# Side-chain swaps at a nanobody interface with an SHSP domain

The target is an SHSP domain-containing protein from Pentapetalae.

Target sequence: MVGQDHVHNPKMKPPIVLTGTAKEGSTGPPIGLIDIGISQSAYLFRVALPGIRNNQSNLKCEIQRDGRVHIEGVVPNVQGLLKSSSTIYQMKFQQRNPPGPFTISFNLPGPVDPRLFSPNFRSDGILEVVVMRPKTQDTNNSSR

Starting nanobody binder, numbered sequentially rather than by an antibody scheme: EVQLVESGGGLVQAGGSLRLSCVASGITFSSFSIAWYRQPPGNERDWVATINTFALYYADSVKGRFTVSRDNAKNTLYLQMNSLEPEDTATYYCWDLNRRIWGQGTLVTVSS

This is the structural model for those sequences.
């Protein structure tokens, strides 16, 4: 078994106690937790990208007409050093945002107009996107 | 508060070029989506191109002839139109998807 997907140093792990939703490791990853909402005209989706800055991560978002969404980027700081204010720290234990490339792929519930989507990269590390659903010529649309 | 103002329209001969501007005051280009539409005389508005934070799309009818660019320092988007044809005659609008706001439009007339 080869486990070289990210740096793991078990003997450097401090004692950590987690309870509640924090214990749900696969549902609480630092990157990629998603929400999907729907309205008559659009889908909204949100993607958790904590610690990701749009201008430093080569972030890309592709949406296909059939509703497939592909997001990719790069988590910076591949050298294990963190600059905070005027001080440089050597990271001795790091579970958050392992450095390197990442991808996130999922399907929206139905088709979209990929030419009409509007991203909003929030300050809390959420990428929020509204993408328009296709217009319909359905005669049952009488909500005027 | 937010306004979109198109300019640069005019009369041009077929085969010519024209550059339209859309000044988008109050927009943050880290989180935006602006589309160019055009409305030929007596017809509906047709989508031409979209630029957002991540992507740039063109209608098939203009791909290879039209180019969208931006100047973030001036809050301005440009539509460079080359190899113009009479069917490109229309009022051109920019549209902010986030705010659902249209500009006032700029008229382009392409003569034979």

All structures here are predictions, and every change in binding is computed from them rather than measured.

## CDR2 and the target strand around F117

The first candidate swaps N52→D in the binder's CDR2, leaving its predicted hold on the target far looser than that of the starting design. The original N52 hydrogen bonds to the backbone of target F117 and rests against F117 and P119. The variant cannot be placed reliably on the target, so its contacts are unknown. Aspartate lacks the amide's hydrogen bond donor and adds a charge, either of which could be costly here. The starting design remains the reference, the best design so far, on which each candidate is built.

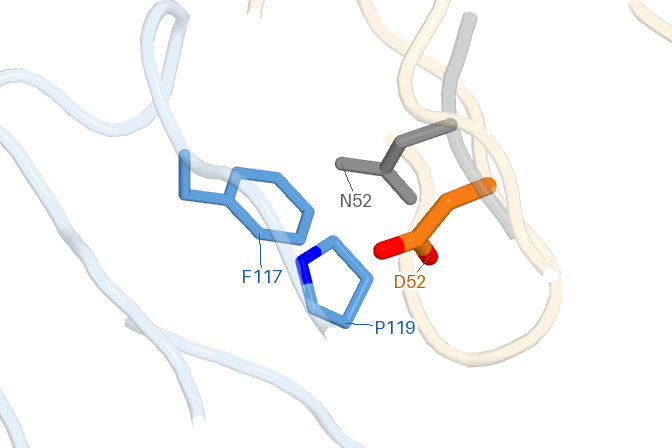
The binder swap N52→D, with the old side chain in gray, the new one in orange, and target F117 and P119 in blue. The close-ups each come from a single predicted structure, whose polar contacts are dashed; the description keeps to bonds found in a majority of the models.

Carrying A55→G in CDR2 and L97→R in CDR3, the binder forms a much weaker modelled interaction than the reference does. Before the swaps, A55 touches target F117, and L97 lies against target L116, F117, S118 and M132. Again, no trustworthy arrangement of the complex emerges. Arginine may suit that largely nonpolar patch poorly, and glycine removes a methyl group while making the loop more flexible, but neither swap can be blamed alone. Both are dropped.

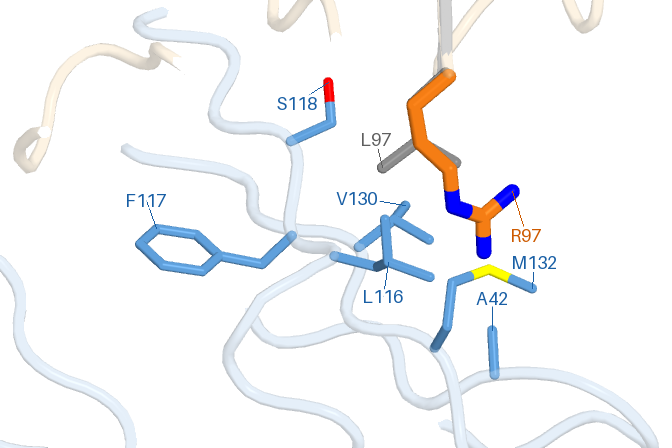
L97→R, with the variant laid onto the earlier design's pose near target L116, F117, S118 and M132.

## CDR3 near target S118

The N98→R variant is predicted to gain affinity for the target. Binder N98 makes a hydrogen bond to target S118. Arginine keeps that bond and reaches further, bonding to the backbones of target S118 and E128, lying against S118 and V130, and forming a salt bridge with E128. Its long stem and positive tip appear well matched to a nonpolar surface beside an acidic residue.

Its neighbors gain contacts too: binder W95 meets target M132, binder L97 meets target V130, and binder R100 hydrogen bonds to target S41. This candidate becomes the reference.

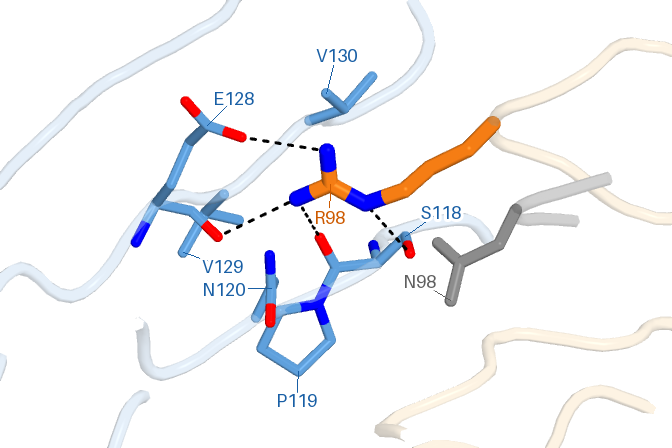
N98→R beside target S118, E128 and V130.

## CDR2 from target L59 to P114

The computed interaction of the F54→Y variant loses strength against the reference. Binder F54 sits among target L59, K60, C61, F117, P119 and L127. Tyrosine gives up K60 and F117 but hydrogen bonds to the target's N54, as does the backbone of binder S30. Further away, CDR3 loses some packing against target S118, V130 and M132. A hydroxyl in this mostly nonpolar site may shift the binder at a cost that the new bonds do not repay. F54 stays.

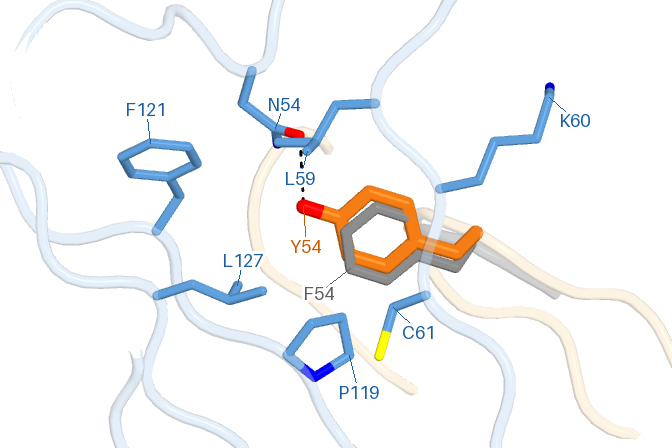
F54→Y among target N54, L59, K60, C61, P119 and L127.

Together, T53→L and Y57→K tighten the binder's predicted hold relative to the reference. At binder position 53, a backbone hydrogen bond to target Q56 gives way to leucine packing against target P119. At position 57, tyrosine's contact with target R115 is replaced by a hydrogen bond from lysine to the backbone of target P114. Leucine suits a proline ring, and lysine's amine suits a backbone carbonyl, so either or both could account for the gain. Both join R98 in the new reference.

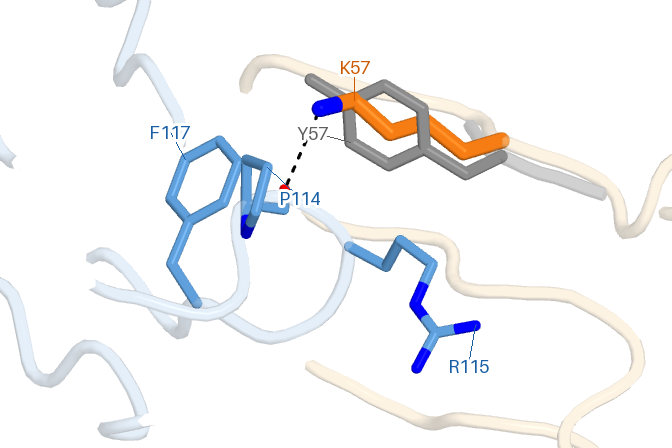
Y57→K beside target P114, R115 and F117.

With L56→I, the binder forms a modelled interaction that roughly matches that of the reference. Neither side chain makes lasting contact with the target, and the swap preserves size and nonpolar character. Neighboring binder A55 loses its contact with target F117, apparently at little cost. The reference keeps L56.

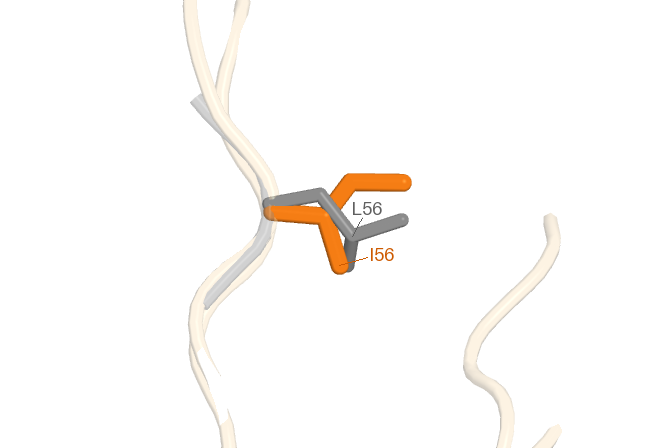
L56→I, with no target residue close enough to be drawn.

## CDR3 over target L116

The L97→I variant is expected to bind the target more tightly than the reference. There, leucine contacts target L116, F117 and M132, whereas isoleucine keeps L116 and F117 and exchanges M132 for S118. Isoleucine branches closer to the backbone and may fit this strand more snugly, although the contacts alone do not establish why it helps. I97 is carried forward in the new reference.

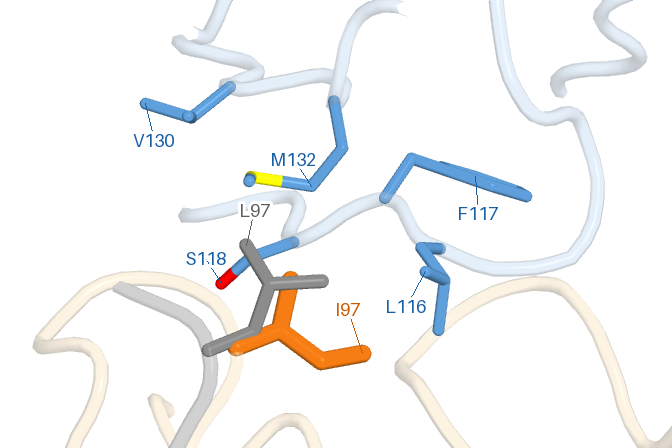
L97→I near target L116, F117, S118 and M132.

## CDR1 and the CDR2 site beside target P119

The predicted interaction of the F29→V variant keeps about the strength of the reference. This CDR1 position has no persistent contact with the target as either phenylalanine or valine, which probably explains why removing the ring matters so little. The swap is not kept.

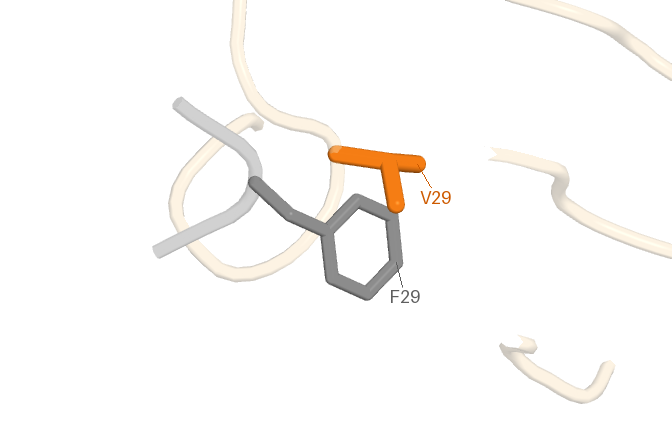
F29→V, with no target residue near enough to show.

The CDR2 pair F54→L and A55→S leaves the computed hold about as it was. In the current reference, F54 contacts target L59, K60, C61, P119 and L127. The smaller leucine retains L59 and P119 and picks up target F121, while serine touches target F117 just as alanine does. The new nonpolar contact may offset those lost. Neither swap is carried forward.

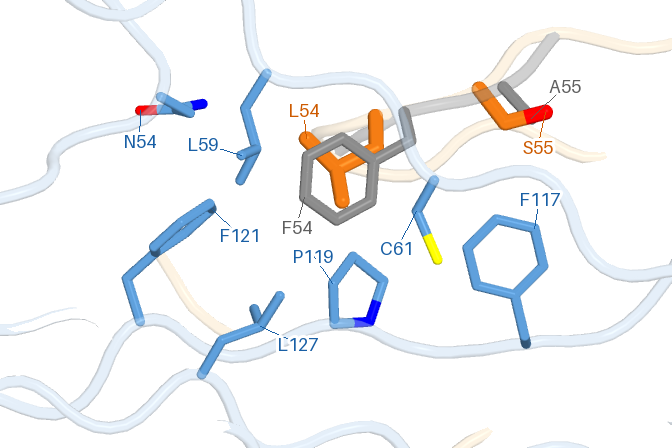
F54→L and A55→S near target L59, F117, P119 and F121.

Carrying F54→N, the binder is predicted to interact far more weakly than the reference. Asparagine hydrogen bonds to the backbone of target C61 and touches target F117, but the ring's packing across L59, K60, C61, P119 and L127 disappears. Binder A55 also loses contact with target F117. As with tyrosine, a new hydrogen bond accompanies a poorer result, suggesting that this site depends on nonpolar burial. The reference keeps F54.

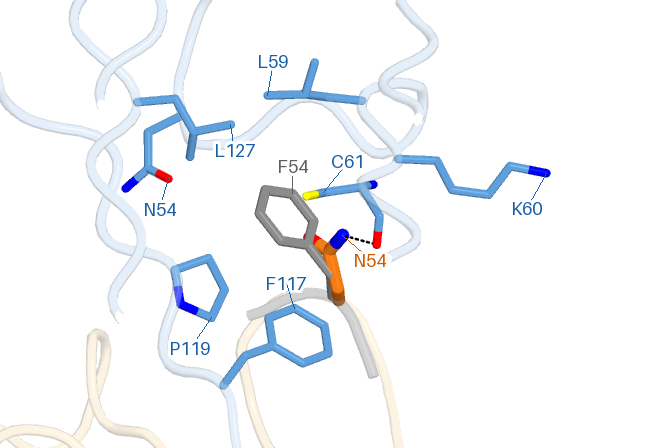
Binder F54→N among target L59, C61, F117, P119 and L127.

The variant with F54→L alone is expected to keep roughly the affinity of the reference. Leucine contacts target P119 and F121 in place of the ring's broader footprint, and binder L53 shifts from P119 to F121. Set beside the tyrosine and asparagine candidates, this suggests that nonpolar character matters more here than aromaticity. It also implies that A55→S makes little difference in the earlier pair. The reference is unchanged.

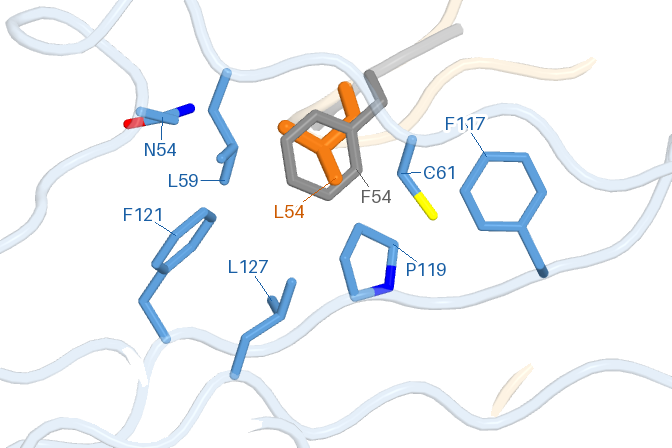
F54→L near target L59, P119, F121 and L127.

## CDR3 beside target S41, and the CDR2 loop

The modelled interaction of the R100→Q variant stays about as strong as that of the reference. Both arginine and glutamine hydrogen bond to target S41 and lie against target M132. A long side chain with a polar tip seems sufficient at this CDR3 position, with or without a positive charge. R100 remains.

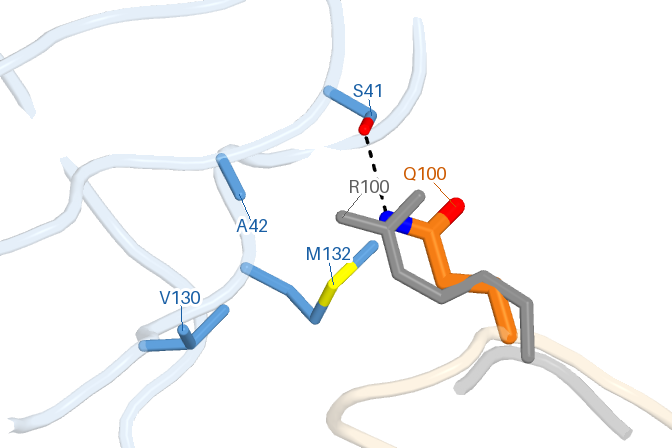
R100→Q beside target S41, A42, V130 and M132.

Combining L56→I with R100→Q leaves the predicted grip essentially unchanged. Binder position 56 still has no stable target contact, glutamine preserves arginine's contacts with target S41 and M132, and binder A55 again loses target F117. These individually neutral swaps reveal no added benefit together, and neither is adopted.

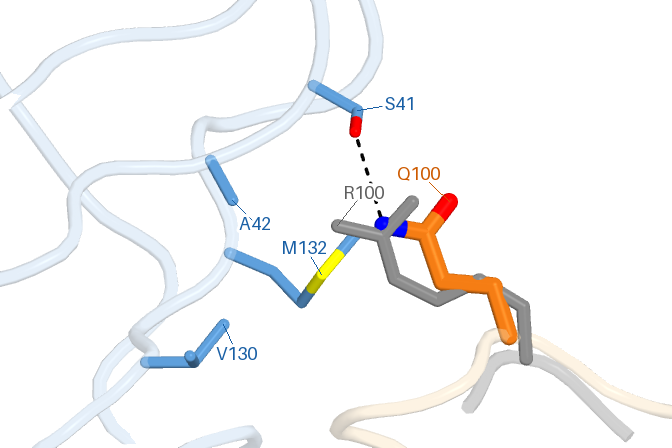
R100→Q in the candidate that also carries L56→I, near target S41 and M132.

With both F54→L and R100→Q, the binder forms a computed interaction on a par with that of the reference. Each new side chain behaves as it does alone: leucine replaces the ring's contacts with packing against target P119 and F121, and glutamine maintains those with target S41 and M132. The reference stands.

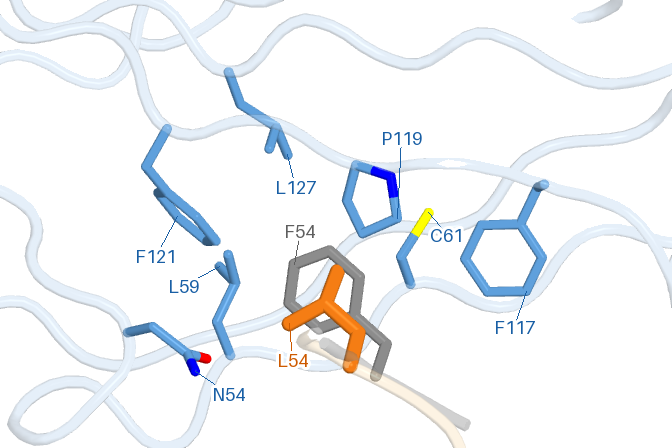
F54→L in the candidate that also carries R100→Q, near target L59, P119 and F121.

## Along CDR1

The variant with T28→S and I34→V is predicted to retain about the same affinity as the reference. Each swap trims a methyl group from a CDR1 residue, and neither position engages the target consistently before or after. That fits the neutral result, and both swaps are set aside.

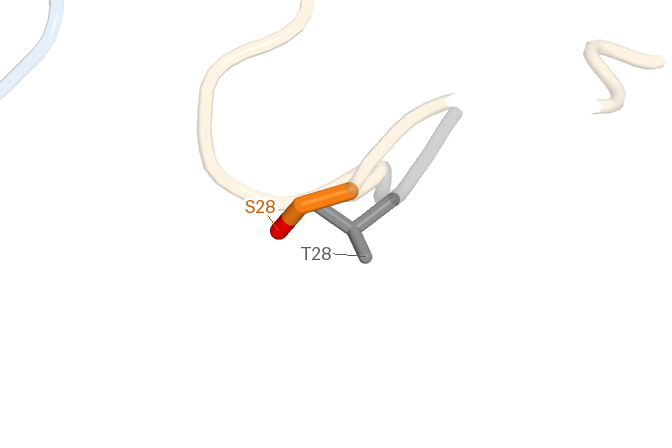
T28→S, with no target residue within drawing range.

The interaction made by the S31→N variant also stays near the reference in predicted strength. Binder S31 only grazes target N120. The longer asparagine brushes target N54, P119, N120 and F121, but these contacts appear too marginal to add anything. S31 is retained.

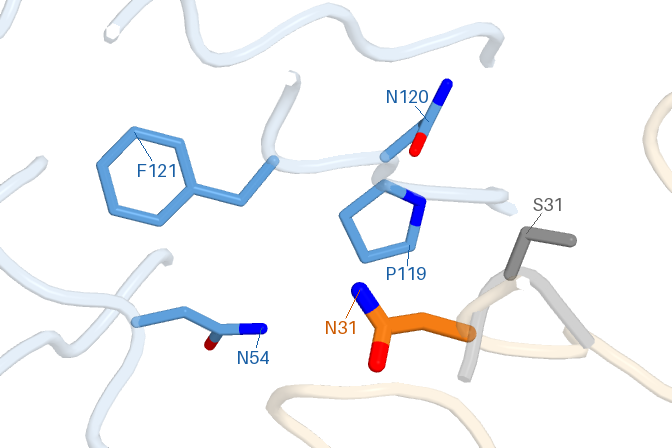
S31→N near target N54, P119, N120 and F121.

## The interface as a whole

The best design overall carries T53→L, Y57→K, L97→I and N98→R. It is predicted to bind far better than the starting nanobody, though confidence in its modelled interface is only moderate.

Final sequence: EVQLVESGGGLVQAGGSLRLSCVASGITFSSFSIAWYRQPPGNERDWVATINLFALKYADSVKGRFTVSRDNAKNTLYLQMNSLEPEDTATYYCWDIRRRIWGQGTLVTVSS

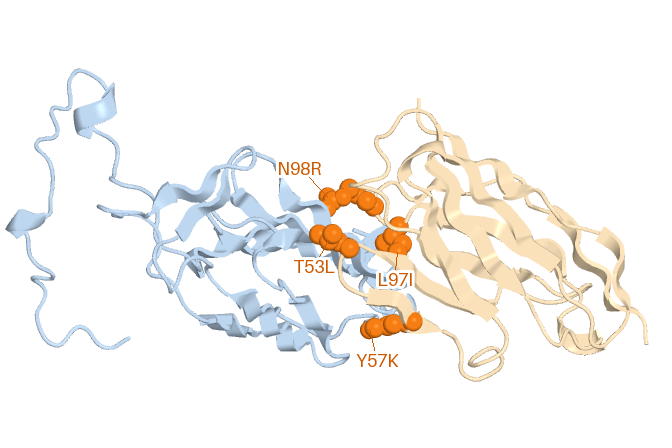
The whole final complex, with the target in pale blue, the binder in pale orange, and the side chains that differ from the start as orange spheres.

The predictions favor a binder that combines backbone hydrogen bonds with nonpolar packing along target P114 to P119. Binder T50, N52 and K57 bond to the backbones of target R115, F117 and P114, respectively, while binder S33 bonds to target S118 and binder W47 rests against target R115. Asparagine is preferred over aspartate at 52. Leucine at 53 and lysine at 57 are favored as a pair, with their separate contributions unknown.

Binder position 54 calls for a sizable nonpolar side chain, with phenylalanine and leucine about equal. In CDR3, the predictions favor isoleucine at 97 against the target strand and arginine at 98 to link target S118 and E128, alongside binder W95 on target L116 and M132. Position 100 accepts arginine or glutamine, and the swaps tried at 28, 29, 31, 34 and 56 offer no predicted gain.

For predicted affinity, the changes to avoid are aspartate at 52, the combination of glycine at 55 with arginine at 97, and polar groups at 54, even when they bring a new hydrogen bond.